# Mutating an antibody Fv against a Micrococcales cupin

The site on this cupin from Micrococcales poses a mixed chemical problem. Its loops set aromatic and aliphatic side chains right beside acidic ones, so a binder has to cover greasy surface without stranding carboxylates away from water or a polar partner.

Target sequence: MIRPETVGPTLYTRPARSGPVDRFEPGDALVRTLIDTDRFEVGIWEALPGESFWVDEHELDEFQYVISGEATVVLPNDRTAMVARAGEVVYMPAGTAHQTMNRGAEPLRVLYCAPPNAIAT

Starting Fv: VH: QVQLQQSGTELVMPGASVKMSCKASGYTSLVYSIHWVKQRPGQGLEWIGSIISYDRKTSHNEKFKGKATLTVDESSSTAYMQLSSLTSEDSAVYFCSRPPLLNHAMEYWGQGTSVTVSS VL: DIVLTQSPAILSVSPGERVSFSCRASQNIRSALHWYQQRTNESPRLIIKYANKLESGIPSRFSGSGSGTDFTLSINSVESEDIADYYCQQSLRRRLTFGGGTKLELK

The two are predicted to dock like this:
Amino acid sequence: MIRPETVGPTLYTRPARSGPVDRFEPGDALVRTLIDTDRFEVGIWEALPGESFWVDEHELDEFQYVISGEATVVLPNDRTAMVARAGEVVYMPAGTAHQTMNRGAEPLRVLYCAPPNAIAT
Amino acid sequence: QVQLQQSGTELVMPGASVKMSCKASGYTSLVYSIHWVKQRPGQGLEWIGSIISYDRKTSHNEKFKGKATLTVDESSSTAYMQLSSLTSEDSAVYFCSRPPLLNHAMEYWGQGTSVTVSS
Amino acid sequence: DIVLTQSPAILSVSPGERVSFSCRASQNIRSALHWYQQRTNESPRLIIKYANKLESGIPSRFSGSGSGTDFTLSINSVESEDIADYYCQQSLRRRLTFGGGTKLELK
């Protein structure tokens, strides 16, 4: 039995479409935070055609799993880009500047796992 | 290792503009952000805004929209802030700062640029 | 914009005493709260990041706690070199904000 004062993280479930969404500017993708811990953050990025996220960079690793649509991931320091489609994972090693955008014709939904407090809106 | 060197003291007339610089050294990333912070004598810290080198995107404290213009010169790793239509309220020390990575706490700070608007 | 309210405005203590600085956010900012020390005529210095993570090179007498809206910076035994102004700052939103500051002084 766990004592009240020694409580660690509580087990819970949360629907992927639940909770408030946020965006910084018109034309930016939406961010929906699902899990927020001191070890990592998990959420959903949602972008209509032509929308994008701000360029981002973290001191720990991030990955993105494309739920639906097609993601274009730009690596500005490497002057390159890649495309990820539904069912694919994109891995961003620590210190990798990246920008995810929707250059496709359909809505883009991406599950991300990033370092704690890494996503600002 | 990261160092931020700011331009020197400015004495300016009301109604004029001033442009100050913040030169970064000690790293080679093409993508960085620079934040600007105001501090009037004897008062607290006030965030002015930021600029990202990659796409020149800015964000501003609403108080400083139209007052502060932020730019960056990639070739010299130098960020600039221009303050327009100066009044005595603009007399302050202005700091630049940079997190070690985008969207983190402000670990690196310049030494500050003092601006005095004479009456 | 997220408002950060620091209290008290001034803390007067004797060397060796424990002190606590309060920062209250106008909305839930999770753990995106950072603390800075600024000595007279110096630039601010980061001391605590993400509510409770001590920055490298900062003495272990400094600690941070809290999440959500209520945050605390503590010094468990004040030394003369700790005399400074202390500010909190949030980074949940890209439009950053600072608290009004708390001045630490000796009695």

All structures and binding effects described here are computed, and none is measured. Numbering runs sequentially along each chain rather than by an antibody scheme. Each step starts from the parent, the best design so far.

## Step 1: H to G at heavy-chain position 104

Heavy-chain H104, in CDR-H3, rests against target E59. Glycine here yields a binder predicted to grip the target far less firmly than the parent, and the mutation is dropped.

The variant has no reliable bound structure. Losing the side chain may both uncover E59 and make the loop too flexible.

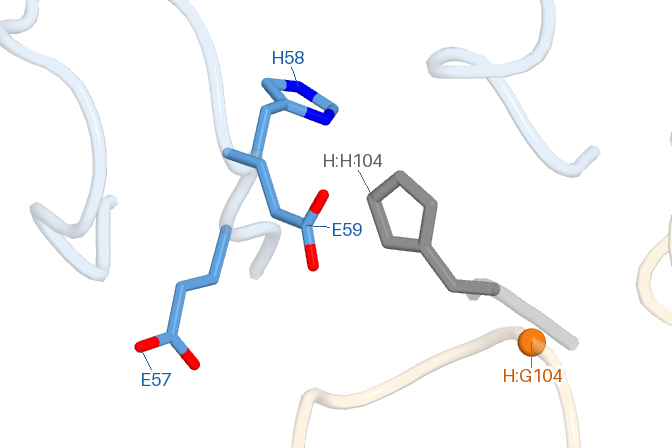
H to G at heavy-chain position 104, with the old side chain gray, the new residue orange, and target E57, H58 and E59 blue. Throughout, dashed lines are the polar contacts of just the one model drawn; some don't hold up in repeat predictions, and the text doesn't count them.

## Step 2: L to M at heavy-chain position 30, R to M at light-chain position 93

Heavy-chain L30 lies against target N77 and hydrogen-bonds to it through the backbone. Light-chain R93 forms a salt bridge with target D22 and a hydrogen bond with T121. Built from the parent, the double variant is predicted to be much the weaker binder and is set aside.

Its placement on the target is uncertain. Methionine cannot replace arginine's charge, a plausible cost, but neither mutation is tested alone.

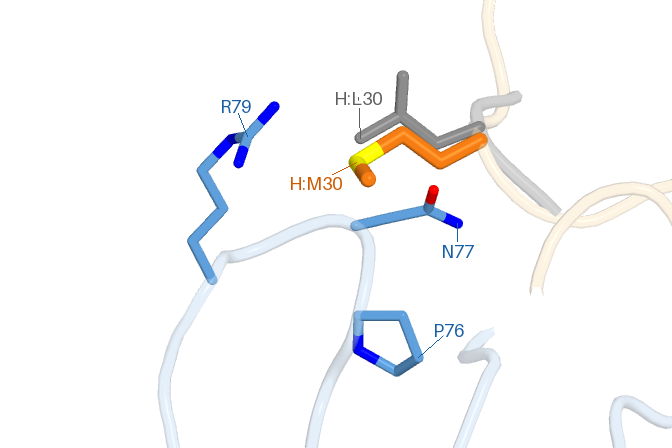
L to M at heavy-chain position 30, with target P76, N77 and R79.

## Step 3: R to M at light-chain position 94, R to F at light-chain position 95

Light-chain R94 lies against target F24, W54, A120 and T121, hydrogen-bonding to the backbone of A120 and T121. Light-chain R95 touches target F24 and pairs with E25. Predicted affinity after these mutations stands below that of the parent, which stays.

The binder shifts. Its M94 keeps only F24 and W54, its F95 finds no lasting partner, and several CDR-H2 contacts disappear. Hydrophobic bulk apparently cannot replace the arginines' combination of packing and polar bonds.

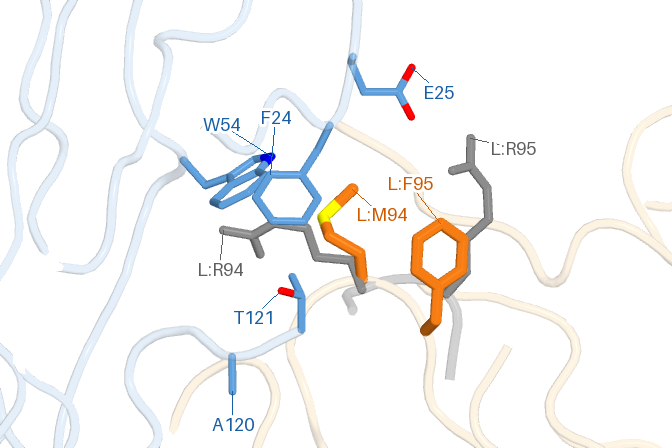
R to M at light-chain position 94 and R to F at 95, with target F24, E25, W54, A120 and T121.

## Step 4: I to A at heavy-chain position 52, R to Y at light-chain position 94

Heavy-chain I52 covers target W54 and V55, while light-chain R94 spans F24, W54 and the target's C-terminus. Grafting both mutations onto the parent greatly loosens its modelled grip, so neither is kept.

No dependable binding geometry emerges. Both original residues touch target W54, so disturbed packing around that ring is a possible cause.

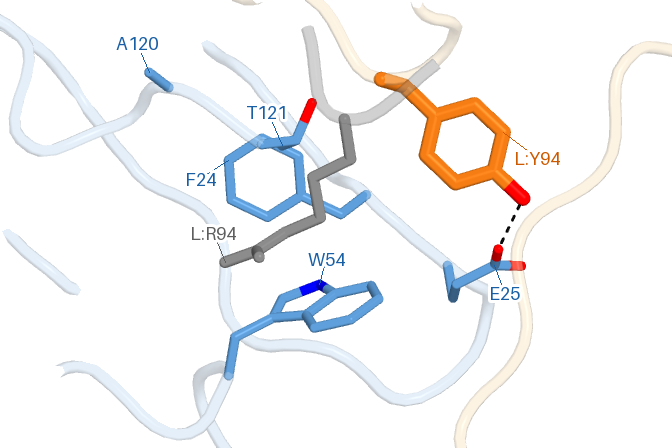
R to Y at light-chain position 94, with target F24, E25, W54, A120 and T121.

## Step 5: S to H at heavy-chain position 29

Heavy-chain S29, in CDR-H1, hydrogen-bonds to target N77. Histidine yields a binder expected to hold the target about as firmly as the parent, and serine stays.

The imidazole only grazes target E57 and N77, while heavy-chain S59 and light-chain R95 come away from target F24. The serine's hydrogen bond seems to contribute little.

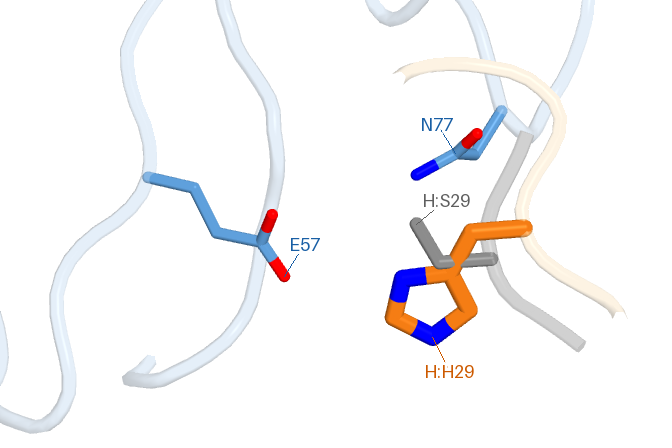
S to H at heavy-chain position 29, with target E57 and N77.

## Step 6: Y to P at heavy-chain position 54

Heavy-chain Y54, in CDR-H2, sits on target V55 and P76 and hydrogen-bonds to Q99. The proline variant is computed to be a far weaker binder than the parent and is discarded.

The modelled complex is too uncertain to show new contacts. Proline removes the aromatic surface and restricts the backbone, and either could hurt.

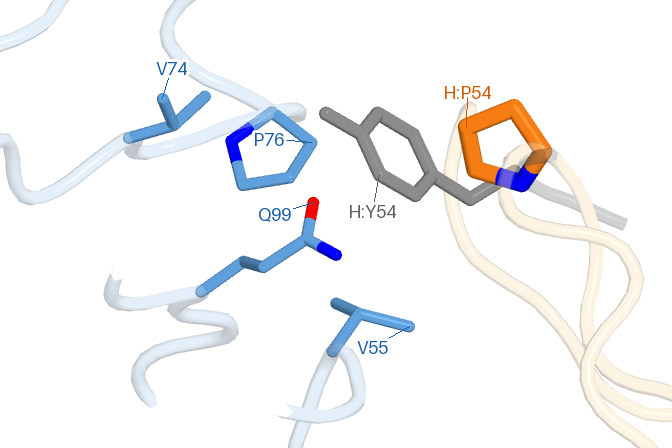
Y to P at heavy-chain position 54, with target V55, V74, P76 and Q99.

## Step 7: L to G at heavy-chain position 30, Y to F at heavy-chain position 54

Heavy-chain L30 contacts target N77, and heavy-chain Y54 contacts target V55, P76 and Q99. Computed affinity after this pair falls below the parent's, and both are dropped.

The glycine scarcely reaches N77. The phenylalanine keeps V55 and P76 and adds target V74, while heavy-chain D55 takes over the bond to Q99. With the ring still seated, the missing leucine may be the larger cost, though the pair leaves this unresolved.

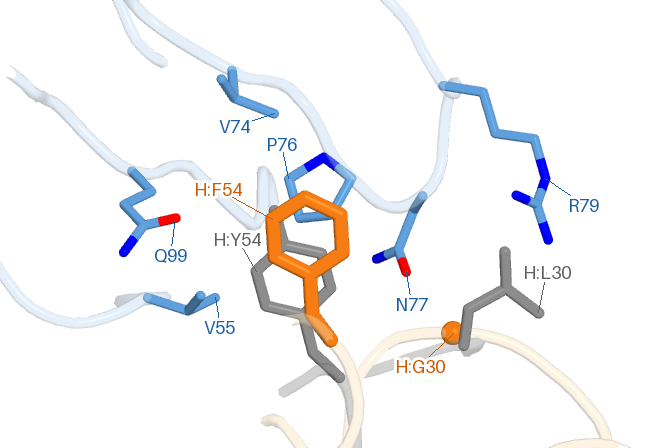
Y to F at heavy-chain position 54 and L to G at 30, with target V55, V74, P76, N77, R79 and Q99.

## Step 8: P to Y at heavy-chain position 100

Heavy-chain P100, in CDR-H3, has no persistent contact with the target. Grafting tyrosine onto the parent improves its predicted grip, and this variant becomes the parent.

The ring lies against target E59, and heavy-chain L102 gains a backbone-to-backbone hydrogen bond with target E57. Added surface and a better-seated loop probably outweigh the hydrogen bonds lost between heavy-chain V31 and target N77 and between heavy-chain Y54 and target Q99.

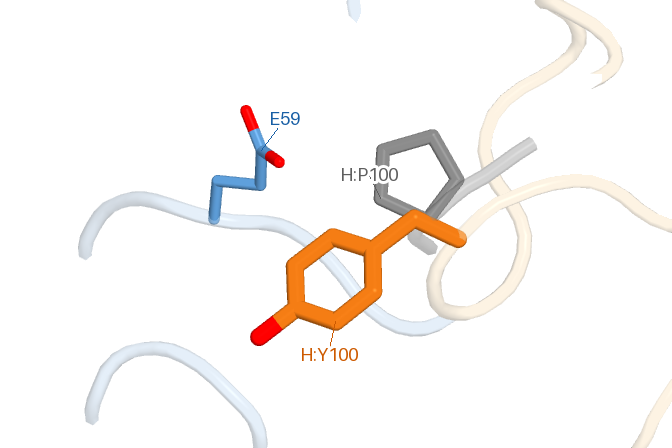
P to Y at heavy-chain position 100, with target E59.

## Step 9: L to K at heavy-chain position 102

Heavy-chain L102 lies along target V55, D56 and E57, with its backbone bonded to E57. Lysine yields a binder predicted to grip far less firmly than the parent, so leucine stays.

The lysine merely brushes E57, and heavy-chain L101 loses target E59. Despite the nearby acids, this position seems to need close nonpolar packing more than positive charge.

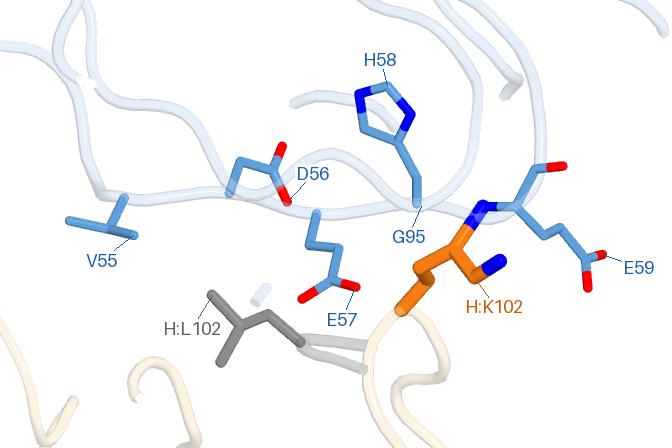
L to K at heavy-chain position 102, with target V55 through E59 and G95.

## Step 10: I to F at heavy-chain position 52

Heavy-chain I52 sits against target W54 and V55. The phenylalanine variant is modelled as much the weaker binder, leaving the parent in place.

The ring retains only V55. Hydrogen bonds from heavy-chain L102 to target E57 and from light-chain R94 to target A120 also vanish, suggesting that the larger side chain pushes neighbouring loops out of position.

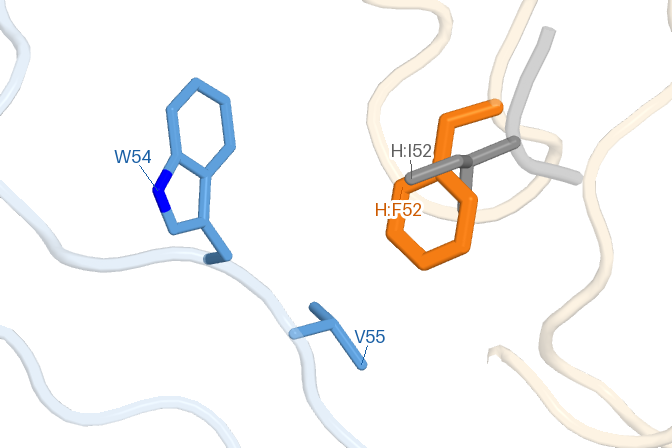
I to F at heavy-chain position 52, with target W54 and V55.

## Step 11: D to N at heavy-chain position 55

Heavy-chain D55 makes only glancing contact with target Q99. Expected affinity after the mutation stands far below that of the parent, and aspartate is retained.

No trustworthy complex is obtained, and so faint a contact does not explain the loss. The carboxylate might help organize CDR-H2.

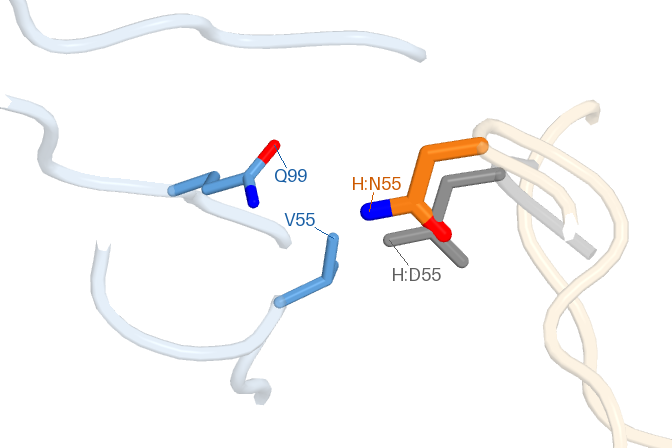
D to N at heavy-chain position 55, with target V55 and Q99.

## Step 12: S to T at heavy-chain position 59, L to N at light-chain position 92

Heavy-chain S59 touches target F24, and light-chain L92 skims target I119, A120 and T121. Adding both mutations to the parent tightens its computed grip, making this the new parent.

Both new residues keep the same partners. Nearby, light-chain R30 and A32 settle against target N117, and R30 trades its salt bridge with target D36 for a hydrogen bond to the I119 backbone. The benefit may therefore come indirectly through CDR-L1, and it cannot be assigned to either mutation alone.

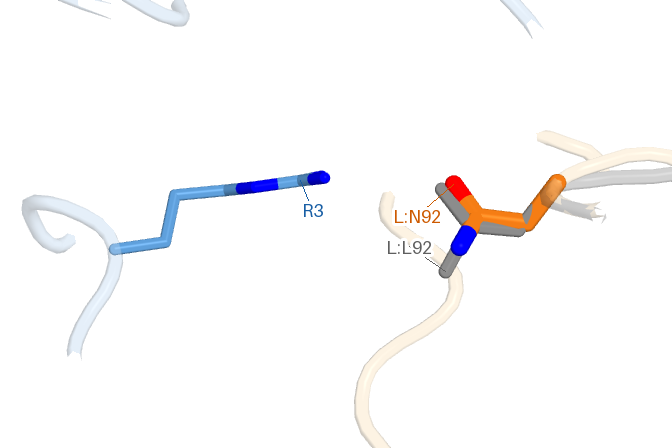
L to N at light-chain position 92, with target R3.

## Step 13: V to H at heavy-chain position 31

Heavy-chain V31 nestles among target V55, P76 and A97. Histidine yields a binder predicted to hold on far less firmly than the parent and is not kept.

It hydrogen-bonds to target E57 and N77 and still touches A97, but gives up V55 and P76. Heavy-chain L102 also loses its backbone bond to E57. The new polar bonds apparently cannot repay the loss of a snug hydrophobic fit.

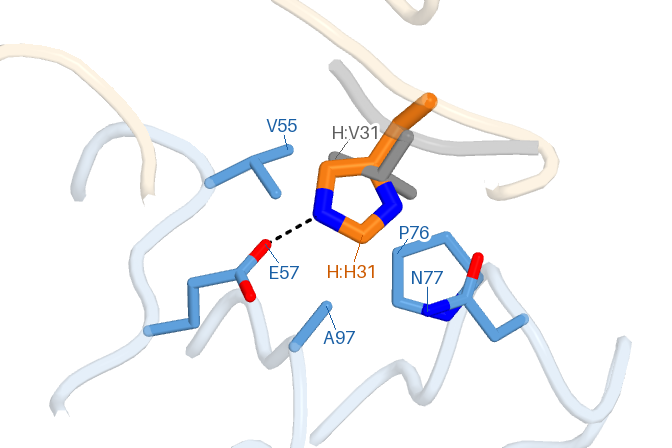
V to H at heavy-chain position 31, with target V55, E57, P76, N77 and A97.

## Step 14: K to A at heavy-chain position 57, N to Y at heavy-chain position 103

Heavy-chain K57 forms a salt bridge with target D28 and leans on W54, while heavy-chain N103 hydrogen-bonds to target E59. The double variant is predicted to bind far more weakly than the parent and is rejected.

The alanine has no stable target contact. The tyrosine reaches target W54, V55 and D56 and bonds to the V55 backbone, but heavy-chain V31 and I52 lose their hold on that stretch. The missing salt bridge, crowding by tyrosine, or both could be responsible.

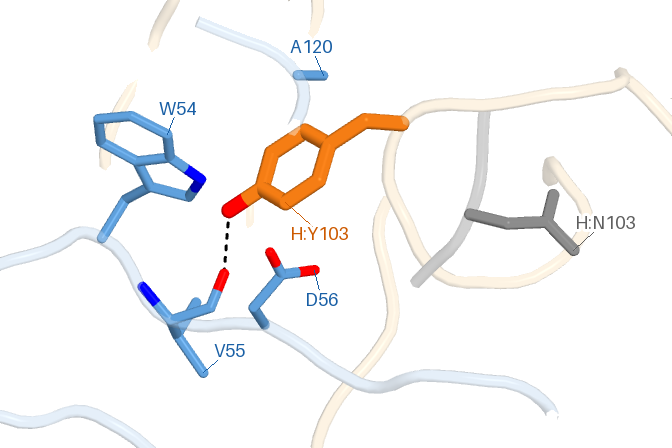
N to Y at heavy-chain position 103, with the old binder laid onto the new pose beside target W54, V55, D56 and A120.

## The resulting design

The best design comes from step 12 and is predicted to bind far better than the start. It carries P to Y at heavy-chain position 100, S to T at heavy-chain position 59, and L to N at light-chain position 92.

Final Fv: VH: QVQLQQSGTELVMPGASVKMSCKASGYTSLVYSIHWVKQRPGQGLEWIGSIISYDRKTTHNEKFKGKATLTVDESSSTAYMQLSSLTSEDSAVYFCSRPYLLNHAMEYWGQGTSVTVSS VL: DIVLTQSPAILSVSPGERVSFSCRASQNIRSALHWYQQRTNESPRLIIKYANKLESGIPSRFSGSGSGTDFTLSINSVESEDIADYYCQQSNRRRLTFGGGTKLELK

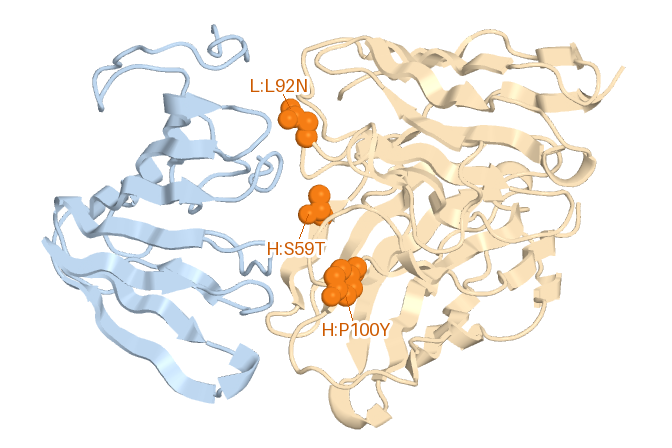
The whole final complex, with the target pale blue, the binder pale orange, and side chains that differ from the start as orange spheres.

## What this target wants

The predictions favor compact aliphatic side chains around target W54 and V55, supplied by heavy-chain V31, I52 and L102, and an aromatic ring at heavy-chain position 54 against target P76. Along target E57 to E59, they favor a closely seated CDR-H3, with Y100 and L101 packing and with N103 and the L102 backbone forming hydrogen bonds.

Around this core, they favor keeping heavy-chain K57 opposite target D28, light-chain R93 opposite D22, and light-chain R94 across F24, W54 and the C-terminus, although that evidence comes from paired mutations. Heavy-chain T59 and light-chain N92 are likewise supported only together. Heavy-chain position 29 accepts serine or histidine.

The predictions argue against putting bulkier rings or charge into the aliphatic core, even where new polar bonds are on offer, and against proline at heavy-chain position 54 or glycine at 104. They also favor leaving heavy-chain D55 alone, since a residue that hardly meets the target can still matter.